Substitutions in a minibinder against glyoxylate/hydroxypyruvate reductase

Target, glyoxylate reductase / hydroxypyruvate reductase from Pseudomonadota (possibly one domain of it): MMGTKVTGKTLGLIGFGRISQAMAKKAHFGFGMKILFSDPYPPSKEAINFVGAQECTFDEVLEKSDFVALHCPGGAATYHLINADALKKMQPHAYLINSARGDVVDPDALIAALKDGTIAGAGLDVFEGEPNVPDELIALKNTVLLPHLGSATLETREAMGMRVIENLVAFFDGKALRDEVV

Starting binder, 71 residues: GPGVRERHVRVPDDDGNVINVFLRSTPEDVTVRIIIDEYHDGHHRRTVIDVTAKNEERPALLALLMIILLS

Predicted starting complex, target first:
């Protein structure tokens, strides 16, 4: 009963635009997560306060978060923003989620950090050099590689995703599954 | 086998799309396999997410899947 523990965990967002704000709403209201963010162009105070988010420096997000999610644009300003030094600032139990652009994360630094336990794991929706994925990254047991999903299915997938998560929470809590096939 | 438990969850929508989740638990680990079948304009696309974690890492796996599925 005491095993599922995203409640009270910290979600750190690098970039706090429309996609991050939607994720923050779900994490905050749905799962009781604390929200930290760093964005050079933050949204209104109303948007920040709606999800109880705390504006932090880039380093503070890395140092204080259990999950660090990247939603910043790619390009020269964010090229390898998540490098070896950035990964060392993260907690050893923390997870990195990259759904922004592949070139935001230094792939060699990420692979090293996943191998040596600098961070606990990563979820990668994008990676530098797509469609070519390094064999070292594929071999890692603590990394999830996700295919891109089209925007046309996003709304339907979000509703279905919430029901899937309800069943996963019930499973980890030892409760009856809502949608179990008997 | 002894100590292995398997559960199956099916989440459909009104448009013929479906997510099937297969949960396998052993004394050492848990596997979550998520199969997403989408149908749009007569086309079918299947996405498979297959993640295994040690049992002591179940809370982190759940949080990772929540972030992935809801983003």
């Amino acid at each position: 009963m005491m095993g599922t523990k995203v409640t009270g965990k910290t979600l750190g967002l690098i970039g706090f635009g429309r996609i991050s704000q939607a994720m923050a709403k779900k994490a905050h209201f749905g799962f009781g997560m604390k929200i930290l963010f760093s964005d050079p162009y933050p949204p209104s105070k109303e948007a920040i306060n709606f999800v109880g988010a705390q504006e932090c420096t880039f380093d503070e997000v890395l140092e204080k978060s259990d999950f660090v999610a990247l939603h910043c644009p790619g390009g020269a300003a964010t090229y390898h923003l998540i490098n070896a030094d950035a990964l060392k600032k993260m907690q050893p139990h923390a997870y990195l989620i990259n759904s922004a652009r592949g070139d935001v994360v230094d792939p060699d630094a990420l692979i090293a950090a996943l191998k040596d336990g600098t961070i606990a794991g990563a979820g990668l929706d994008v990676f530098e050099g797509e469609p070519n994925v390094p064999d070292e990254l594929i071999a890692l047991k603590n990394t999830v590689l996700l295919p891109h999903l089209g925007s046309a299915t996003l709304e339907t997938r979000e509703a279905m995703g919430m029901r899937v998560i309800e069943n996963l929470v019930a499973f980890f809590d030892g409760k009856a599954l809502r949608d179990e096939v008997v | 086998g002894p100590g292995v438990r398997e559960r199956h969850v099916r989440v459909p929508d009104d448009d013929g799309n479906v997510i099937n989740v297969f949960l396998r638990s052993t004394p050492e680990d848990v596997t979550v396999r998520i199969i997403i079948d989408e149908y749009h304009d007569g086309h079918h696309r299947r996405t498979v997410i297959d993640v295994t974690a040690k049992n002591e890492e179940r809370p982190a796996l759940l949080a990772l899947l929540m972030i992935i599925l809801l983003s």

The site combined target helices, including the one carrying M160, V164, L168 and F172, with strands bearing F67, Y95, I97 and L146. In the starting design, the binder's C-terminal helix lay against both elements, while its first strand paired with the target's tail at D179 and V181. All structures and outcomes here were computed, and none was measured. Each design was made from the best one so far, the incumbent, and compared with it.

With R7->F introduced, the predicted affinity fell steeply. In the binder's first strand, R7 had rested against target F171, L177 and E180 and formed a salt bridge with E180. Phenylalanine offers a nonpolar surface but no charge, so losing that bridge was a plausible cause. The variant could not be placed reliably, which left its contacts unknown.

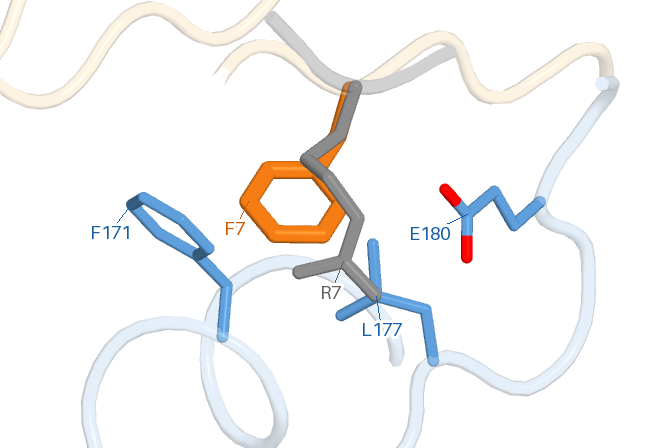
R7->F near target F171, L177 and E180, with the old side chain in gray, the new one in orange and target residues in blue. Dashes in these pictures mark polar contacts in a single prediction; the text follows the consensus of the predictions, so the two can differ.

After P12->L, the binder was expected to match the incumbent in affinity. The first-strand proline had only grazed target M160 and R163, and leucine grazed M160. Although a few contacts came and went elsewhere, the larger side chain found little to bury itself against.

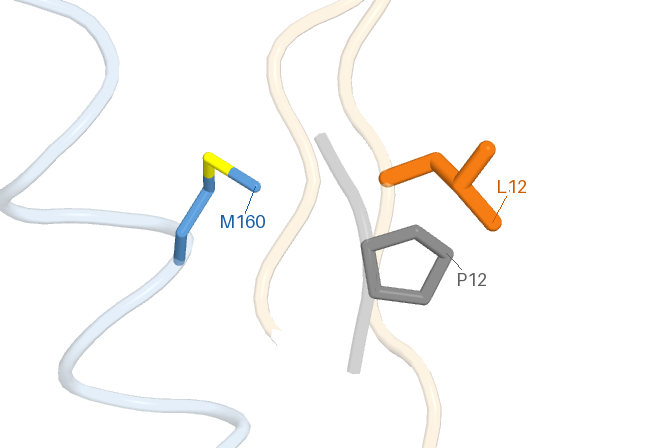
P12->L beside target M160.

For the R45->H variant, modelled binding was essentially unchanged. R45, in the binder's fourth strand, had only brushed target T153, and histidine made no lasting contact. The arginine's length and charge apparently contributed little.

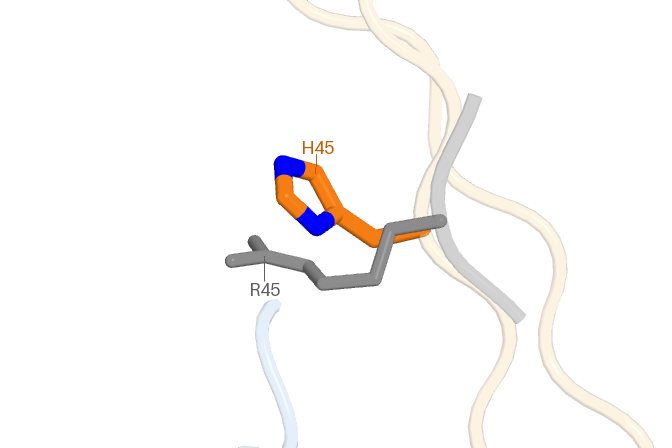
R45->H, with the old binder laid onto the new pose and no target residue close enough to draw.

The prediction for V32->A was a loss of binding. From the binder's third strand, V32 had leaned on target L168. Alanine has two fewer methyl groups and may have left a gap in this hydrophobic contact or loosened the binder's own core, but the new pose was too uncertain to tell.

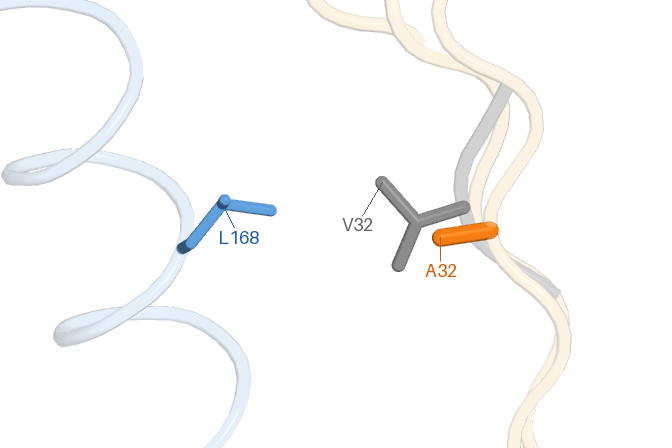
V32->A beside target L168.

R7->F + R10->N gave a large predicted loss of affinity. The pair removed the charge that binder R7 offered to target E180 and altered position 10, whose backbone had hydrogen-bonded to target D179. No dependable pose emerged. Since R7->F alone had produced a large loss too, this design said little about asparagine.

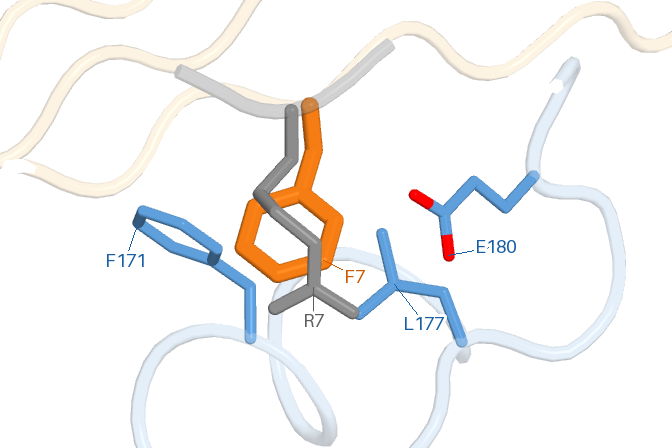
R7->F, from the R7->F + R10->N design, near target F171, L177 and E180.

The R10->E variant was predicted to bind about as well as the incumbent. The pose shifted, yet the backbone hydrogen bond to target D179 survived the reversal of charge. Strand pairing uses main-chain atoms, which probably explains why so different a side chain was tolerated.

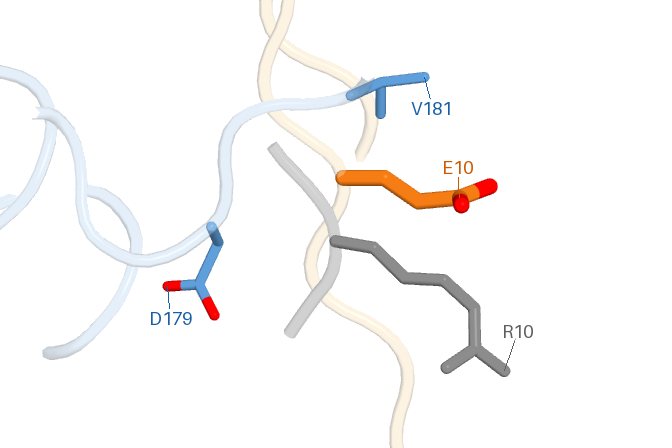
R10->E alongside target D179 and V181.

With R7->Y introduced, the computed affinity dropped. Tyrosine has a hydroxyl that can donate a hydrogen bond, but it cannot reproduce the binder arginine's salt bridge to target E180. This complex was also too uncertain to inspect. Both aromatic replacements had now fared worse, suggesting that the site suited a flexible, positively charged side chain.

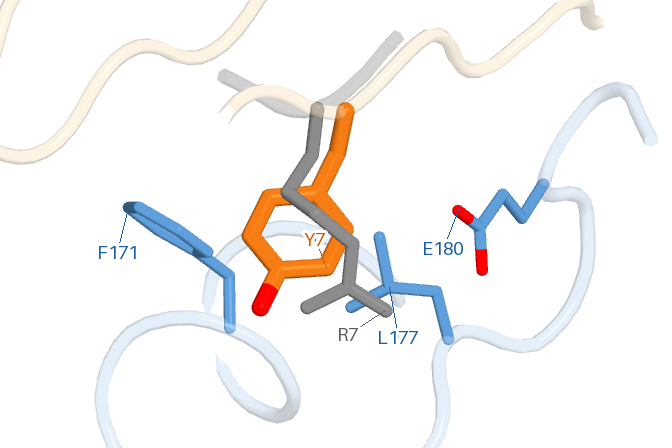
R7->Y near target F171, L177 and E180.

After E57->L, the binder showed a large predicted gain over the incumbent. In the binder's helix, E57 had made no persistent contact, whereas leucine settled against target N142, T143 and V144. Nearby, the backbone of binder E56 gained a hydrogen bond to target Y95, and binder L62 and L70 both reached target I165. A carboxylate is costly to strip of water, so leucine probably let this part of the helix bury surface that glutamate could not. This design became the incumbent.

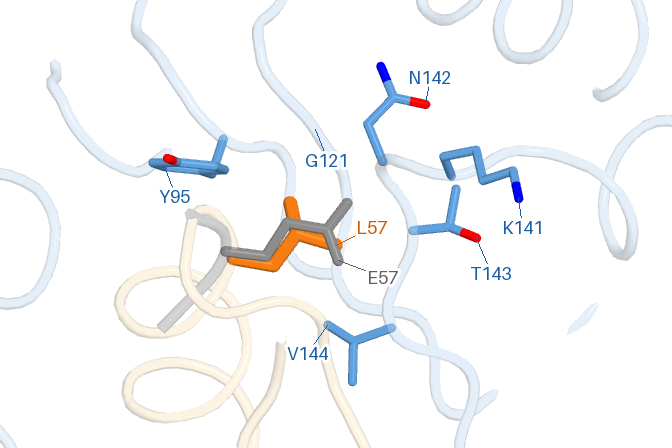
E57->L near target Y95, N142, T143 and V144, with the old binder laid onto the new pose.

For the R10->Y + A63->F variant, modelled binding improved. Tyrosine kept the arginine's backbone bond to target D179 and its contact with target V181. In the binder's helix, A63 had touched target F67 and I97, and phenylalanine extended from these to target V6, L11, M23 and M33. Hydrogen bonds also appeared from the backbone of binder P12 to target R163, and from binder R58 to the backbone of target F172. Filling a hydrophobic pocket was an appealing explanation, but A63->F was never tried alone, so the credit belonged to the pair. Both substitutions joined L57 in the new incumbent.

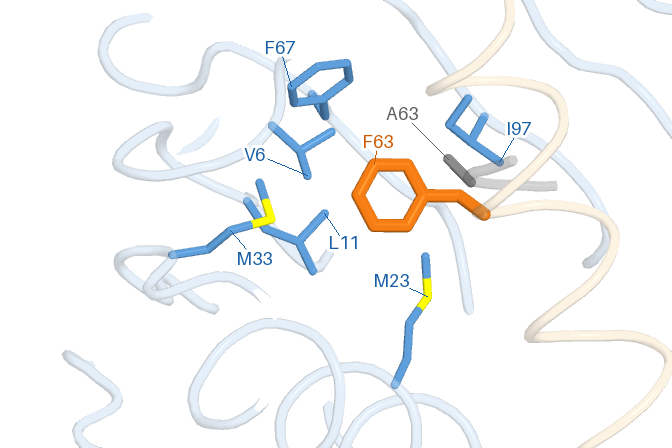
A63->F, from the R10->Y + A63->F design, among target V6, L11, M23, M33, F67 and I97.

The prediction for L65->K was a severe loss of binding. L65, in the binder's helix, had made only glancing contact with target I165 and L168. Lysine lay against target F31 in a shifted pose, and binder S25 and V51 lost their contacts with target F171 and L146, respectively. The leucine may have mattered mainly by holding the helix against the binder's own sheet, a role poorly suited to a charged residue.

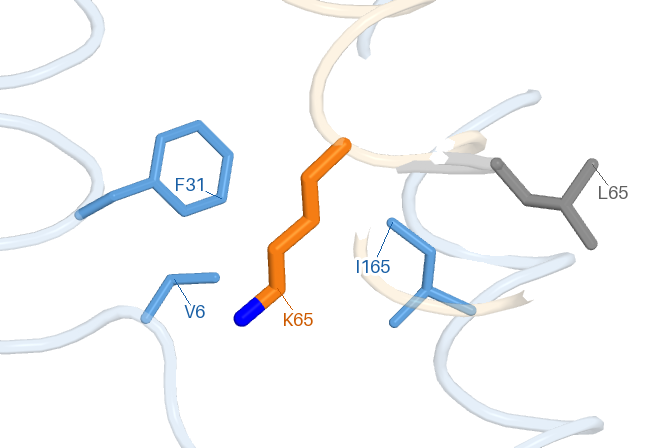
L65->K near target V6, F31 and I165, with the old binder laid onto the new pose.

L65->G produced a large predicted loss of affinity. Glycine still skimmed target I165, and binder L64 lost touch with target L124, changes too modest to explain the result. Glycine removes hydrophobic bulk and tends to destabilize helices. Together with the lysine design, this suggested that L65 supported the binding helix despite its slight contact with the target.

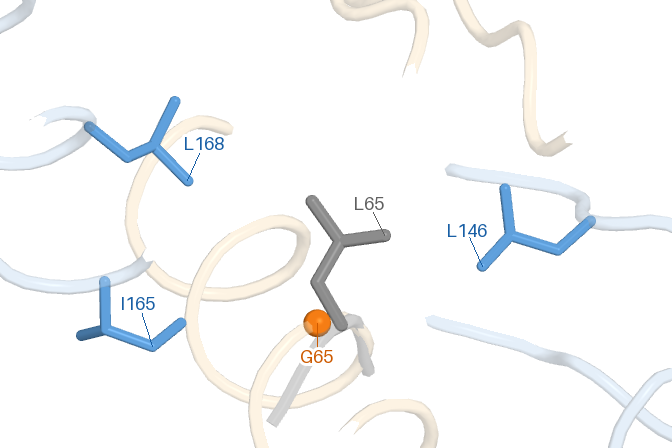
L65->G near target L146, I165 and L168.

The R45->L + P59->S variant was expected to bind about as well as the incumbent. Leucine at binder position 45, like histidine earlier, stayed clear of the target. In the helix, P59 had touched target V6 and F67, and serine retained only F67. Binder L23 and V32 gained contacts with target L168 and F172, respectively, which may have offset that small loss. Neither substitution was kept.

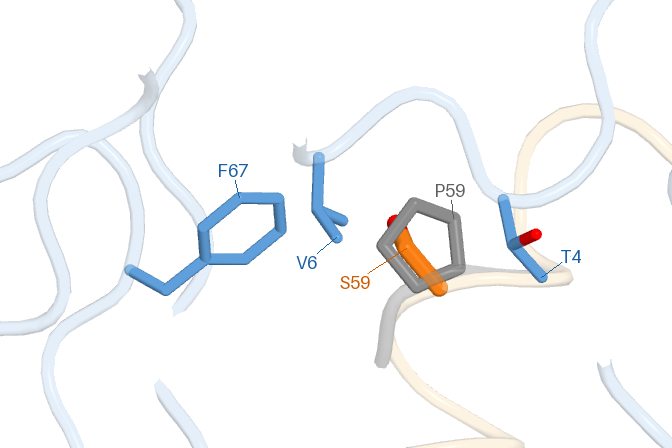
P59->S, from the R45->L + P59->S design, near target T4, V6 and F67.

With V32->F introduced, the predicted affinity declined. The ring kept valine's contact with target L168 and added target F171 and F172. However, the hydrogen bonds from binder P12 to target R163 and from binder R58 to target F172 disappeared, perhaps because the extra bulk disturbed the fit. With alanine also unfavorable, position 32 seemed to need a side chain near valine's size.

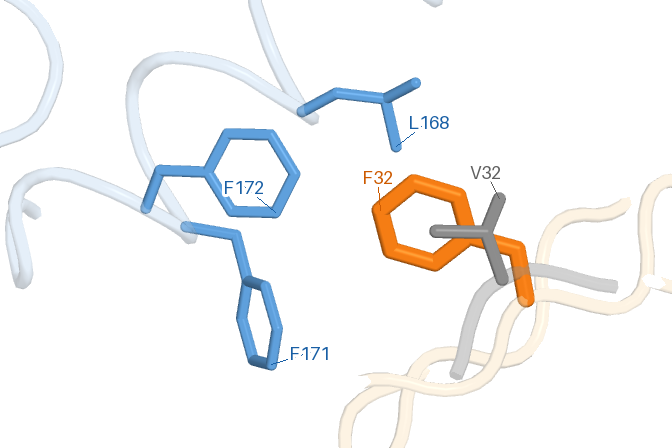
V32->F beside target L168, F171 and F172.

After I67->S, the binder showed a predicted gain in affinity. From the binder's helix, isoleucine had pressed on target M23, H71 and S99. Serine only lightly touched these and target I19, while neighboring binder I68 gained contact with target D125. Binder E56 lost its bond to target Y95, and binder F63 its contact with target L11. A small polar residue may have suited the polar H71 and S99 better, or relieved crowding, though no new hydrogen bond supported a specific explanation. S67 was carried into the new incumbent.

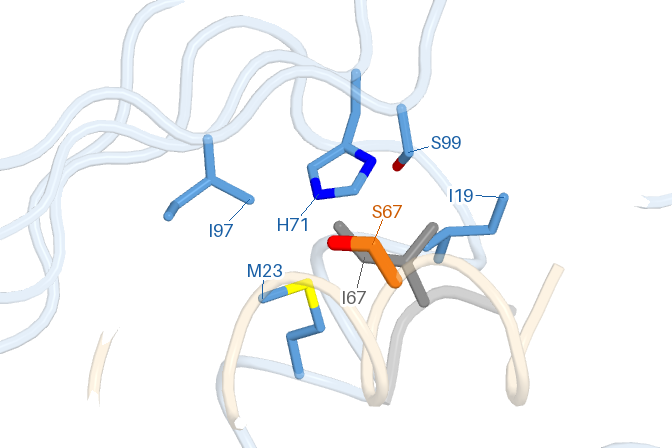
I67->S among target I19, M23, H71, I97 and S99.

For the V21->I variant, computed binding deteriorated. Both side chains, projecting from the binder's second strand, rested on target V164, and binder V30 and V32 even gained contacts with target F171 and L168, respectively. The contacts did not explain the loss, although an extra carbon might have crowded a snug spot.

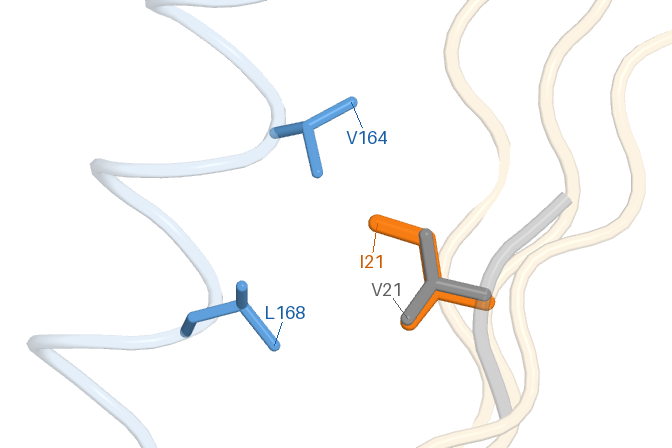
V21->I near target V164 and L168.

The prediction for H40->F was no appreciable change in binding. Neither histidine nor phenylalanine at this position in the binder's third strand engaged the target consistently, and only a few contacts changed elsewhere. Added hydrophobicity presumably did little without a surface to cover.

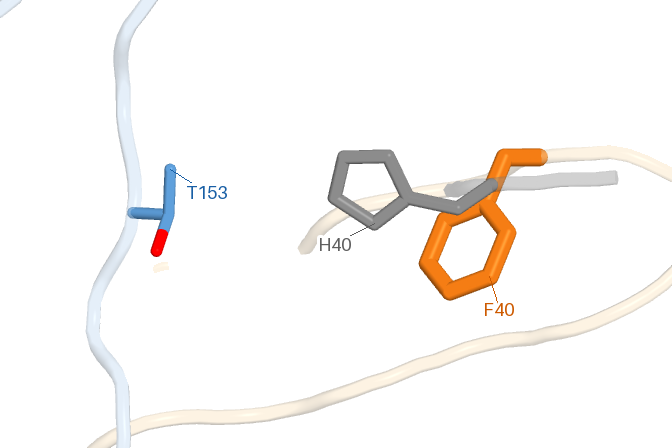
H40->F with target T153.

Y10->I left the predicted affinity about the same. Isoleucine preserved the binder's backbone bond to target D179 and its contact with target V181. As with glutamate earlier, the strand pairing seemed indifferent to the side chain. This made F63 the likelier source of the earlier paired gain, without proving it.

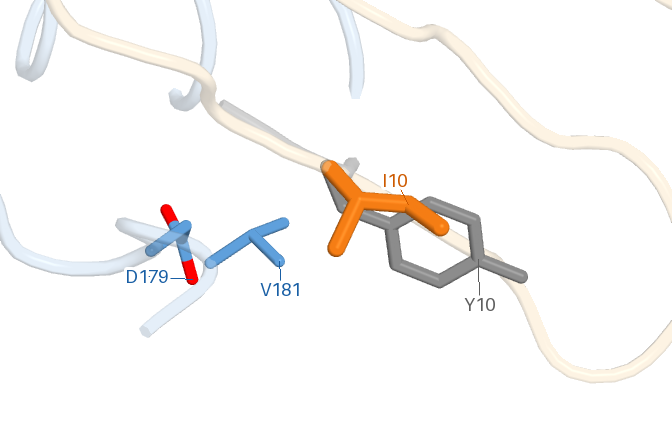
Y10->I alongside target D179 and V181.

The best design overall carried R10->Y + E57->L + A63->F + I67->S. Its interface was modelled with confidence, and it was predicted to bind far better than the starting design.

Final binder: GPGVRERHVYVPDDDGNVINVFLRSTPEDVTVRIIIDEYHDGHHRRTVIDVTAKNELRPALLFLLMSILLS

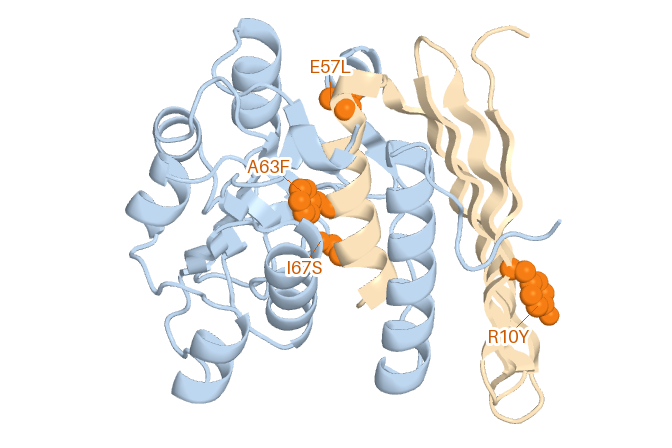
The whole final complex, with the target in pale blue, the binder in pale orange and the side chains that differ from the start as orange spheres.

For this target, the predictions favored a largely hydrophobic helix, backed by a sheet whose first strand paired with target D179 and V181. On the binder's helix, they favored leucine at 57 against target N142, T143 and V144, and small, polar serine at 67 near target H71 and S99. Phenylalanine at 63 probably helped by filling the pocket around target M23, M33, F67 and I97. Binder L62, L64, M66, L69 and L70 supplied further packing but were never varied. In the sheet, the predictions favored arginine at 7, paired with target E180, and valines at 21 and 32, near target V164 and L168. Position 10 contributed mainly its backbone and accepted varied side chains, while the changes tried at 12, 40 and 45 made little difference.

The predictions argued against aromatic residues at binder position 7, lysine or glycine in place of L65, enlarging V21, and either shrinking or enlarging V32. Added bulk appeared useful where the target had nonpolar surface left to cover, and more contacts alone did not guarantee stronger predicted binding.